The target was cold shock-like protein CspE from Portunus trituberculatus.

Target sequence: MSSPTHHTGLVKWYNIKAGYGFIHDQQTGDDVFVHAAGLTRSLKENPPREGEELLLNIRESNKGPEARNVARTLEPSLPPQRAPPKTYEGRCRMMTKITLTA

Starting minibinder sequence: SKKEIIKRIKELAKFAKEMIKAVGNPRYAEDIIKTAEIIMKKQAKNFPGLEKLIKKLIKELKKFKKKIFKS

Folding the sequences together gives this model.
Amino acid sequence: MSSPTHHTGLVKWYNIKAGYGFIHDQQTGDDVFVHAAGLTRSLKENPPREGEELLLNIRESNKGPEARNVARTLEPSLPPQRAPPKTYEGRCRMMTKITLTA
Amino acid sequence: SKKEIIKRIKELAKFAKEMIKAVGNPRYAEDIIKTAEIIMKKQAKNFPGLEKLIKKLIKELKKFKKKIFKS
Repeated sequence: MSSPTHHTGLVKWYNIKAGYGFIHDQQTGDDVFVHAAGLTRSLKENPPREGEELLLNIRESNKGPEARNVARTLEPSLPPQRAPPKTYEGRCRMMTKITLTA
Repeated sequence: SKKEIIKRIKELAKFAKEMIKAVGNPRYAEDIIKTAEIIMKKQAKNFPGLEKLIKKLIKELKKFKKKIFKS
């Protein structure tokens, strides 16, 4: 139907060392590539977890759709205090201030 | 255009090889190849003649993955 620049997605995986990952785009049902440069600061500092729901813009490229301005869409009442995800570490609890610019 | 789609599919295959090298993990490499194939097929949806090209590129990616993680 419409193809807005704002999609939601579930993190399939993100490899911190490589700086690449894939997000399952819920609007299209397809996986989209994400590079570390496409993450907001908070996600660079506390990398996305497998299965986490994120907000993203889609940028078309010669390699297909790419996720940009990737940010968390869910704001829990309290930061989770559970163990970090297995595939990466880096959990920031000090601040949740996020400025999302289009 | 069919020519533009061929270009995009070939560029995606090249990029997939770079990602496979960077991740250093065969499980992630398998996901890269599967995702690349899905994107290629979607881009070529209206051009069934490109299926052979897609199969060739995916086969090359699978061979490349085995080469990297075998040695």

All structures and outcomes described here were predicted by a model, and none was measured in an experiment.

## Round 1: M19V and D31Y

Binder Met19, in helix 1, lay against the target's Tyr20, Phe22 and Phe33, while binder Asp31, in helix 2, touched target Lys12 and Trp13. The M19V/D31Y variant showed poorer predicted binding than the starting design, which remained the running best. The variant could not be placed reliably on the target. Valine's shorter reach or the loss of an acid beside Lys12 may have been responsible.

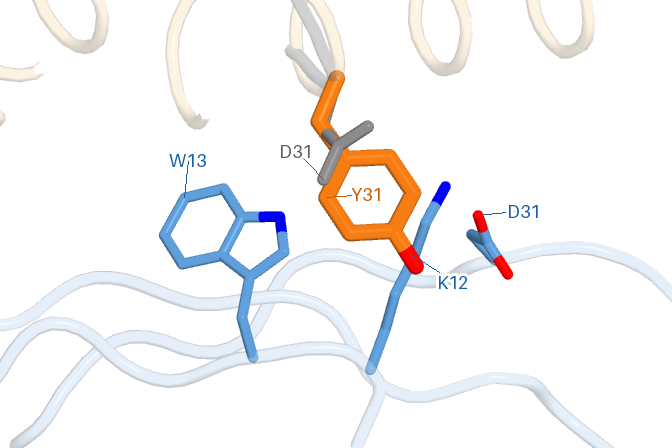
D31Y near target Lys12, Trp13 and Asp31, overlaid on the earlier design's pose, with the old side chain gray, the new one orange and target residues blue. Each close-up shows one of several predicted models, with close polar atoms joined by dashes; the text follows the consensus of the predictions, so the two can differ.

## Round 2: K42R

Binder Lys42, in helix 2, formed a salt bridge with target Asp30. Between K42R and the running best, the predicted advantage went to the running best. The variant's binding position was uncertain. Arginine kept the positive charge, so charge alone seemed insufficient here.

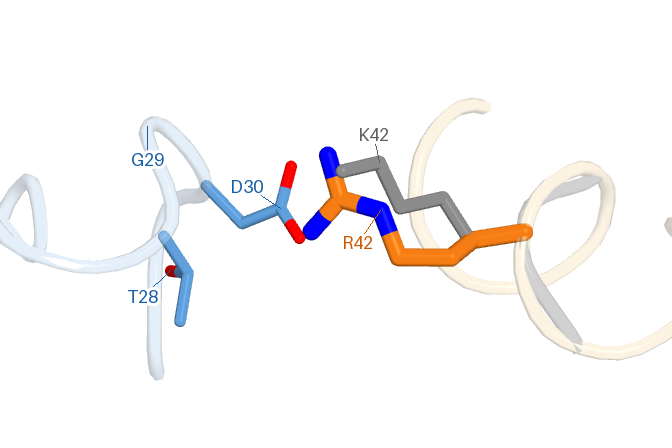
K42R near target Thr28, Gly29 and Asp30, overlaid on the earlier pose.

## Round 3: R8F and A22F

In binder helix 1, Arg8 grazed target Asn62, and Ala22 sat against target Ala18 and Tyr20. The computed affinity conferred by R8F and A22F trailed that of the running best. No dependable pose emerged. A ring may have crowded the space around position 22, though R8F could also have contributed.

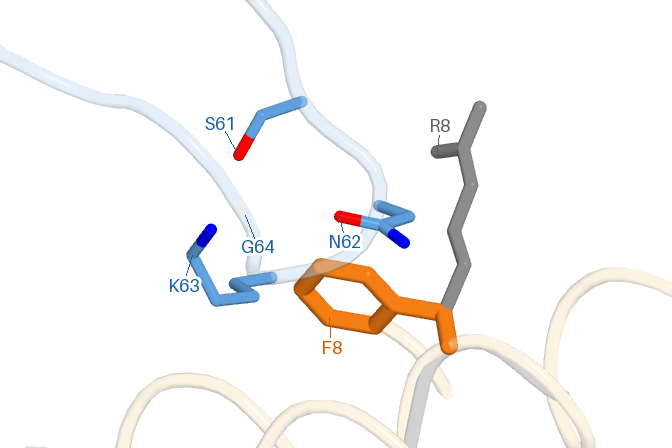
R8F near target Asn62, Lys63 and Gly64, overlaid on the earlier pose.

## Round 4: F15Y and A22W

Binder Phe15, in helix 1, rested on target Tyr20, Phe33 and Lys63, and binder Ala22 on target Ala18 and Tyr20. Should F15Y and A22W be adopted, the model predicted, the target would be held far more weakly. The model could not settle on a complex. Either the added hydroxyl or the bulky indole might have disrupted a close fit.

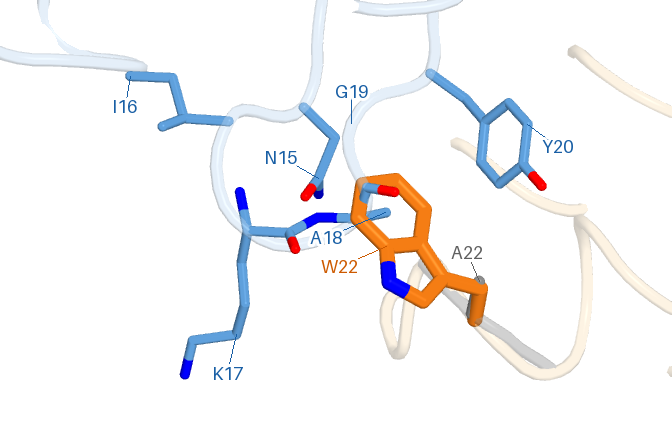
A22W near target Asn15, Ala18 and Tyr20, overlaid on the earlier pose.

## Round 5: F15E and I32M

Binder Phe15 met target Tyr20, Phe33 and Lys63, while Ile32 in binder helix 2 leaned on target Trp13. With F15E and I32M present, the binder's hold was predicted to loosen. The pose was again unreliable. Burying a carboxylate among aromatic rings is usually costly, but the effect of I32M could not be separated out.

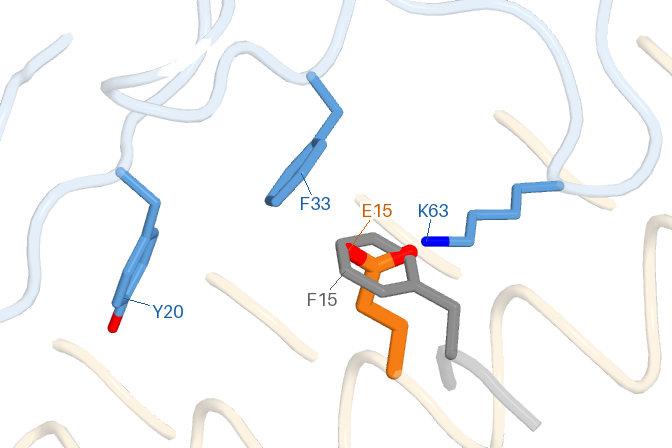
F15E with target Tyr20, Phe33 and Lys63.

## Round 6: I38V

Binder Ile38, in helix 2, had no consistent contact with the target. With I38V, predicted affinity stayed about where it was, and the mutation was not kept. Valine made no lasting contact either, and binder Ala22 lost touch with target Tyr20. Position 38 apparently contributed little.

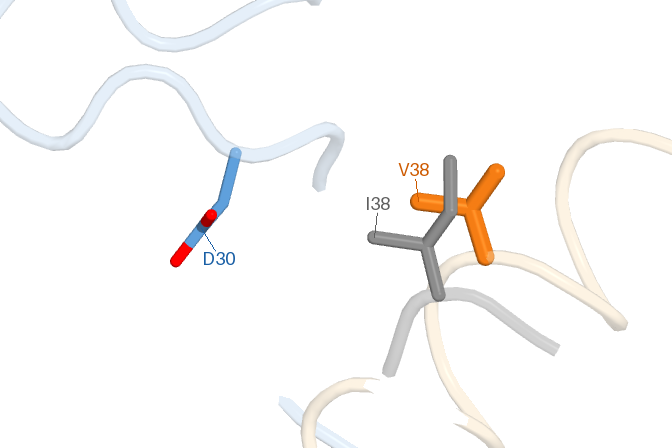
I38V near target Asp30.

## Round 7: N25E and Y28Q

Binder Asn25 sat in a loop without steady target contacts, while Tyr28 in binder helix 2 lay against target Trp13 and Asn15. The N25E/Y28Q variant showed better predicted binding and became the running best.

Glu25 stayed unengaged, but Gln28 kept the tyrosine's contacts and hydrogen-bonded to Asn15. Binder Met19 gained a backbone hydrogen bond to target Tyr20, binder Val23 reached the same residue, and binder Asp31 formed a salt bridge with target Lys12. Some packing by binder Phe15, Thr35 and Lys42 was lost. The smaller, polar glutamine may have let the binder reseat, although neither mutation was tried alone.

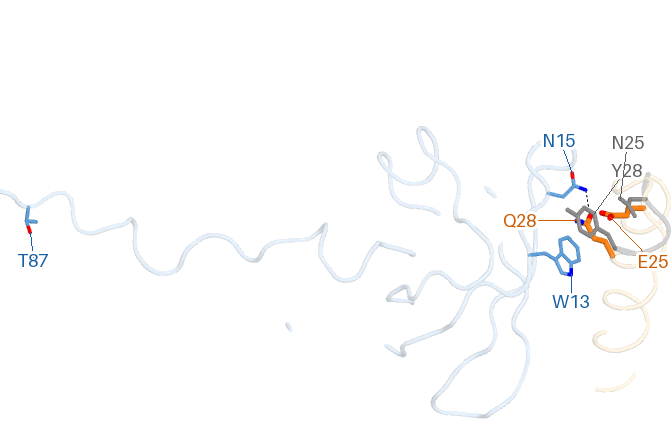
Y28Q and N25E with target Trp13, Asn15 and Thr87.

## Round 8: M19T and A22R

Binder Met19 contacted target Tyr20, Phe22 and Phe33, with a backbone hydrogen bond to Tyr20, which binder Ala22 also touched. Against the running best, M19T with A22R came off worse in predicted binding. Thr19 retained only packing against Tyr20, and Arg22 met target Ala18 instead of Tyr20. Binder Val23 also left Tyr20, while binder Phe15 picked up target His35. Reduced coverage of the aromatic patch was a plausible cause.

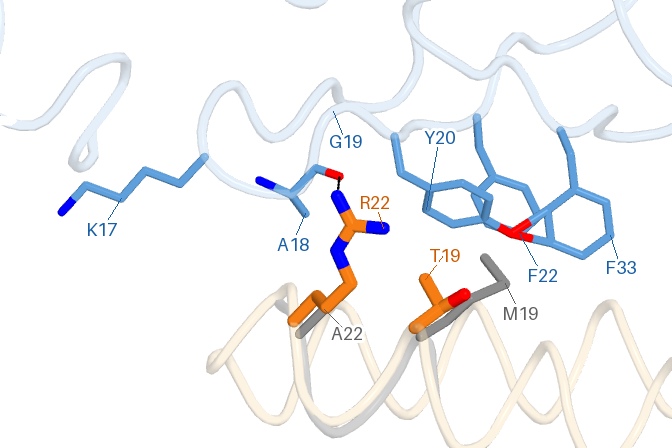
M19T and A22R with target Ala18, Tyr20, Phe22 and Phe33.

## Round 9: T35I

Binder Thr35, in helix 2, touched target Phe22. The predicted affinity conferred by T35I exceeded that of the running best, and the mutation was carried forward. Ile35 contacted both Phe22 and the target's Asp31. Trading a hydroxyl for more hydrocarbon probably gave the ring a better partner.

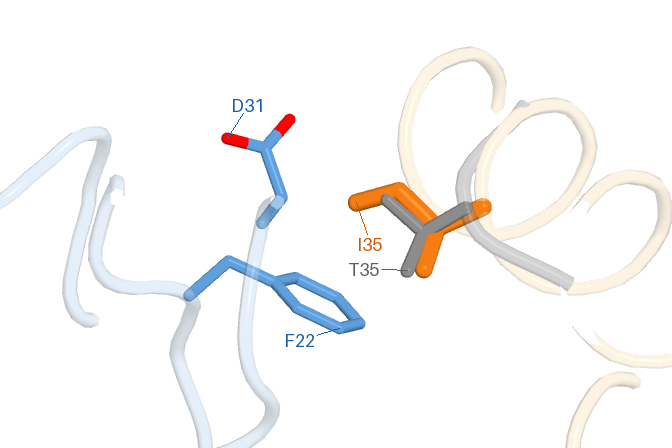
T35I with target Phe22 and Asp31.

## Round 10: D31G

Binder Asp31 made a salt bridge with target Lys12, and both touched and hydrogen-bonded to target Trp13. Were D31G adopted, the target was expected to be held far more weakly. Glycine made none of these contacts. Losing them likely explained the drop, perhaps compounded by glycine's tendency to destabilize helices.

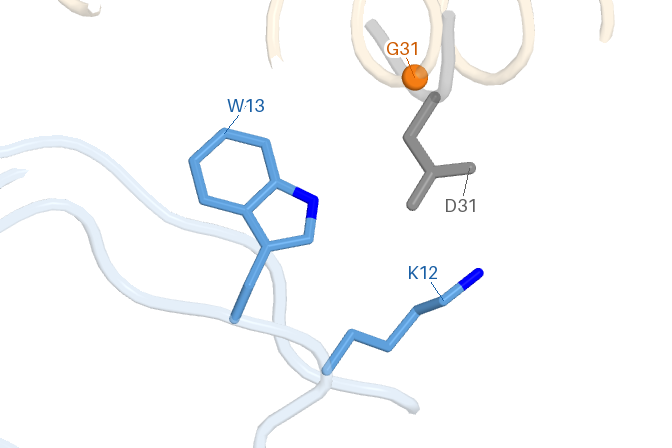
D31G with target Lys12 and Trp13.

## Round 11: A22T

Binder Ala22 rested against target Tyr20. Provided A22T was present, the modelled hold on the target tightened, giving a new running best. Thr22 hydrogen-bonded to Tyr20. It seemed to supply a polar partner without the bulk of the phenylalanine, tryptophan and arginine tried earlier.

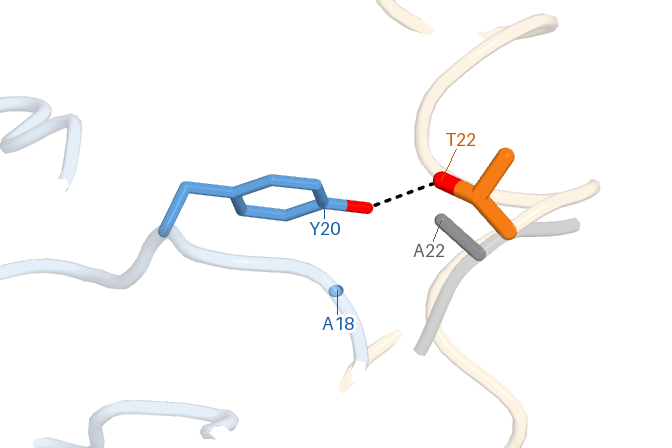
A22T with target Ala18 and Tyr20.

## Round 12: L12R and M19L

In binder helix 1, Leu12 touched target Lys63, while Met19 lay on target Tyr20 and Phe33 and made a backbone hydrogen bond to Tyr20. With L12R and M19L, predicted affinity increased, and both joined the running best. Arg12 hydrogen-bonded to the backbone of Lys63, and Leu19 preserved the methionine's contacts. The new bond may have helped, as may leucine, which is less flexible than methionine yet reaches further than valine or threonine.

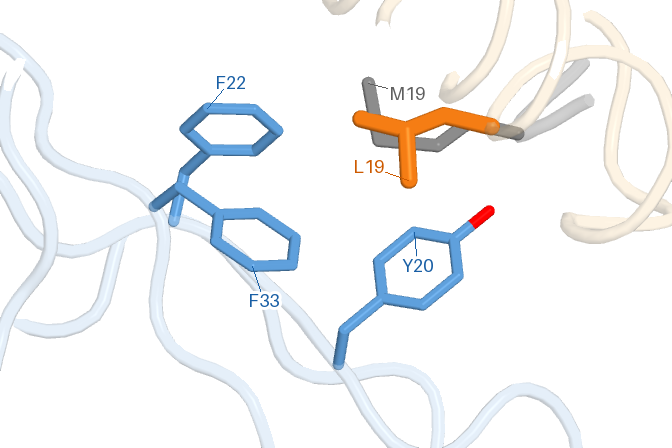
M19L with target Tyr20, Phe22 and Phe33.

## Round 13: K34A, I38R and K52R

Binder Lys34 and Ile38 in helix 2 and Lys52 in helix 3 all lacked steady target contacts. The K34A/I38R/K52R variant showed essentially unchanged predicted binding and was set aside. Only Arg38 engaged, forming a salt bridge with target Asp31 while approaching the like-charged target Lys12. Attraction and repulsion may have cancelled.

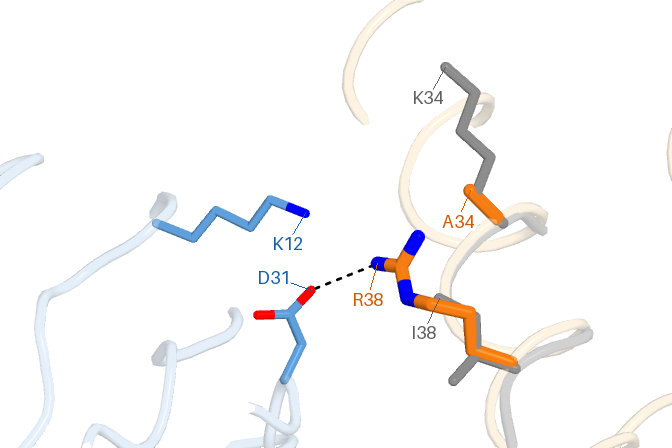
I38R and K34A with target Lys12 and Asp31.

## Round 14: E30R and K67S

Neither Glu30 in binder helix 2 nor Lys67 in helix 3 regularly met the target. In predicted binding, E30R with K67S roughly tied with the running best, which was retained. The new residues also stayed clear of the target, probably explaining the lack of effect.

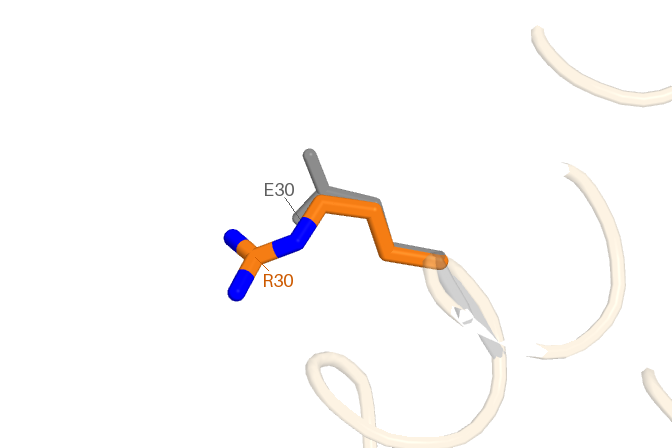
E30R, with no target residue near enough to be drawn.

## Round 15: V23M

Binder Val23, in helix 1, nestled against target Trp13 and Tyr20, with backbone hydrogen bonds to target Asn15 and Tyr20. The affinity computed for V23M trailed that of the running best. Met23 touched all of these residues and binder Ile32 reached Tyr20, but the backbone hydrogen bonds disappeared. The longer side chain may have pushed the helix out of bonding range.

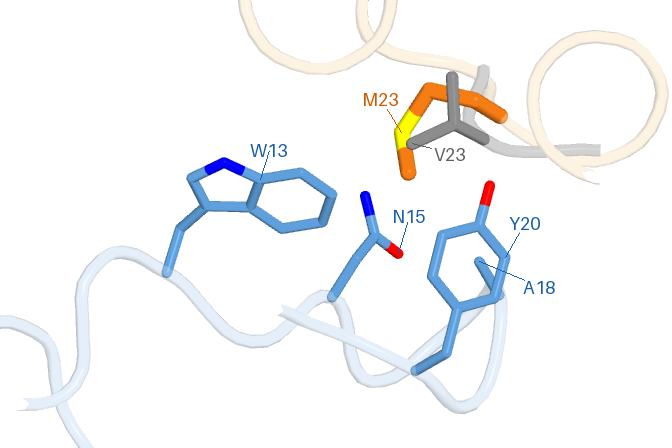
V23M with target Trp13, Asn15, Ala18 and Tyr20.

## Round 16: K7Q, E11A and K56R

Binder Lys7 and Glu11 in helix 1 and Lys56 in helix 3 had no persistent target contacts. Should K7Q, E11A and K56R be adopted, the prediction ran, the target would be held more tightly, and all were carried forward. Only Ala11 gained a contact, with target Lys63. A small, helix-favoring residue may have allowed a closer approach, but the contacts did not establish which mutation mattered.

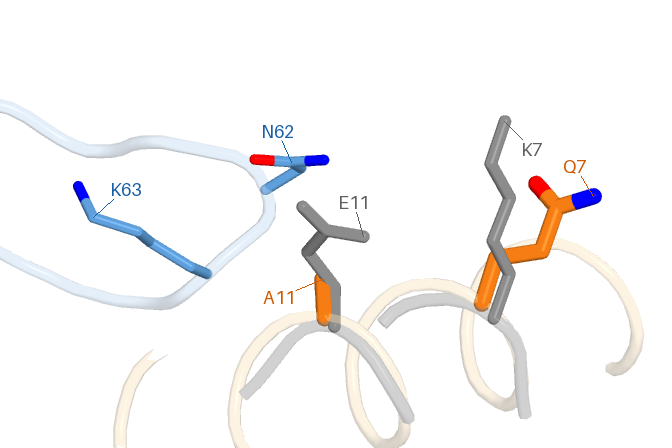
E11A and K7Q with target Asn62 and Lys63.

## Round 17: F15R

Binder Phe15 lay against target Phe33 and Lys63. With F15R present, the binder's hold was predicted to loosen sharply. Arg15 kept both contacts and hydrogen-bonded to the Lys63 backbone, while binder Ala11 lost Lys63. The extra bond apparently could not make up for losing the phenyl ring and placing a charge beside a lysine.

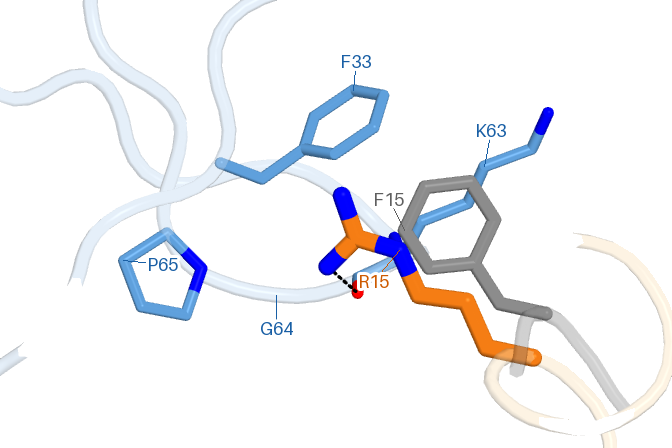
F15R with target Phe33, Lys63, Gly64 and Pro65.

## Round 18: F15M and K42F

Binder Phe15 contacted target Phe33 and Lys63, and binder Lys42 held its salt bridge to target Asp30. With F15M and K42F, predicted affinity fell steeply. No trustworthy pose was found. The variant gave up both an aromatic ring and a charge pair, and either loss could have mattered.

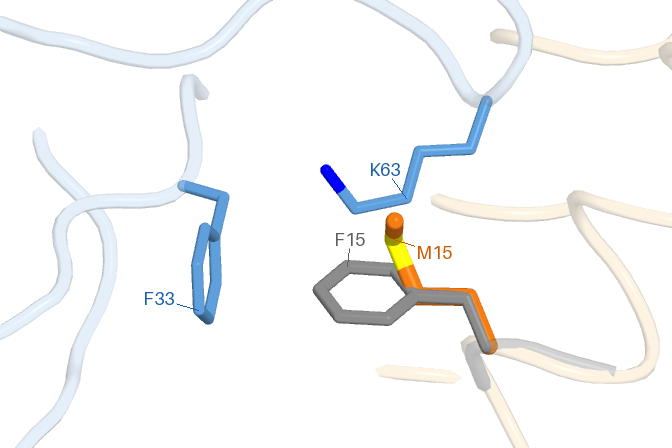
F15M near target Phe33 and Lys63, overlaid on the earlier pose.

## The overall best design

The best design came from round 16 and carried K7Q, E11A, L12R, M19L, A22T, N25E, Y28Q, T35I and K56R. Its predicted binding was far better than the starting design's, and its interface was modelled with confidence.

Final sequence: SKKEIIQRIKARAKFAKELIKTVGEPRQAEDIIKIAEIIMKKQAKNFPGLEKLIKRLIKELKKFKKKIFKS

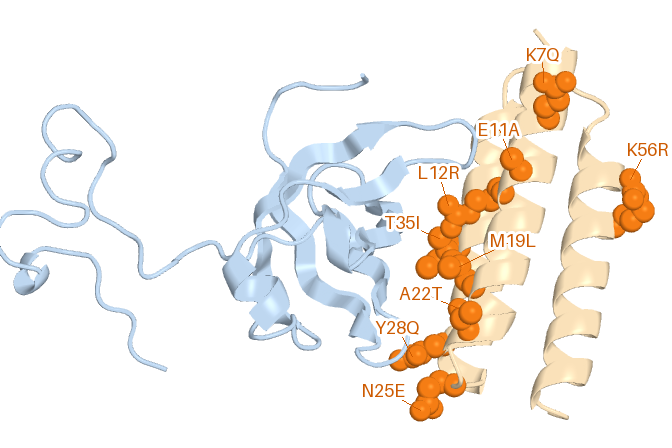
The whole final complex, with the target pale blue, the binder pale orange and side chains that differ from the start as orange spheres.

## What the predictions favored

The predictions favored hydrophobic side chains over the target's aromatic strand residues Trp13, Tyr20, Phe22 and Phe33, supplied by binder Phe15, Leu19, Val23, Ile32 and Ile35. Every variant that replaced Phe15 did worse, though only arginine was tried alone. Position 19 appeared to suit leucine or methionine, position 23 a compact valine, and position 35 isoleucine over threonine.

Around this core they favored well-matched polar partners: binder Asp31 for target Lys12 and Trp13, binder Lys42 for target Asp30, and binder Thr22 for target Tyr20. Binder Gln28 beside target Asn15, and binder Ala11 and Arg12 beside target Lys63, were also favored, but only in combination with other mutations.

The predictions argued against charge at binder position 15, a longer side chain at 23, removing the acid at 31 and replacing the lysine at 42, even with arginine. Less directly, they disfavored bulk at 22 and short side chains at 19.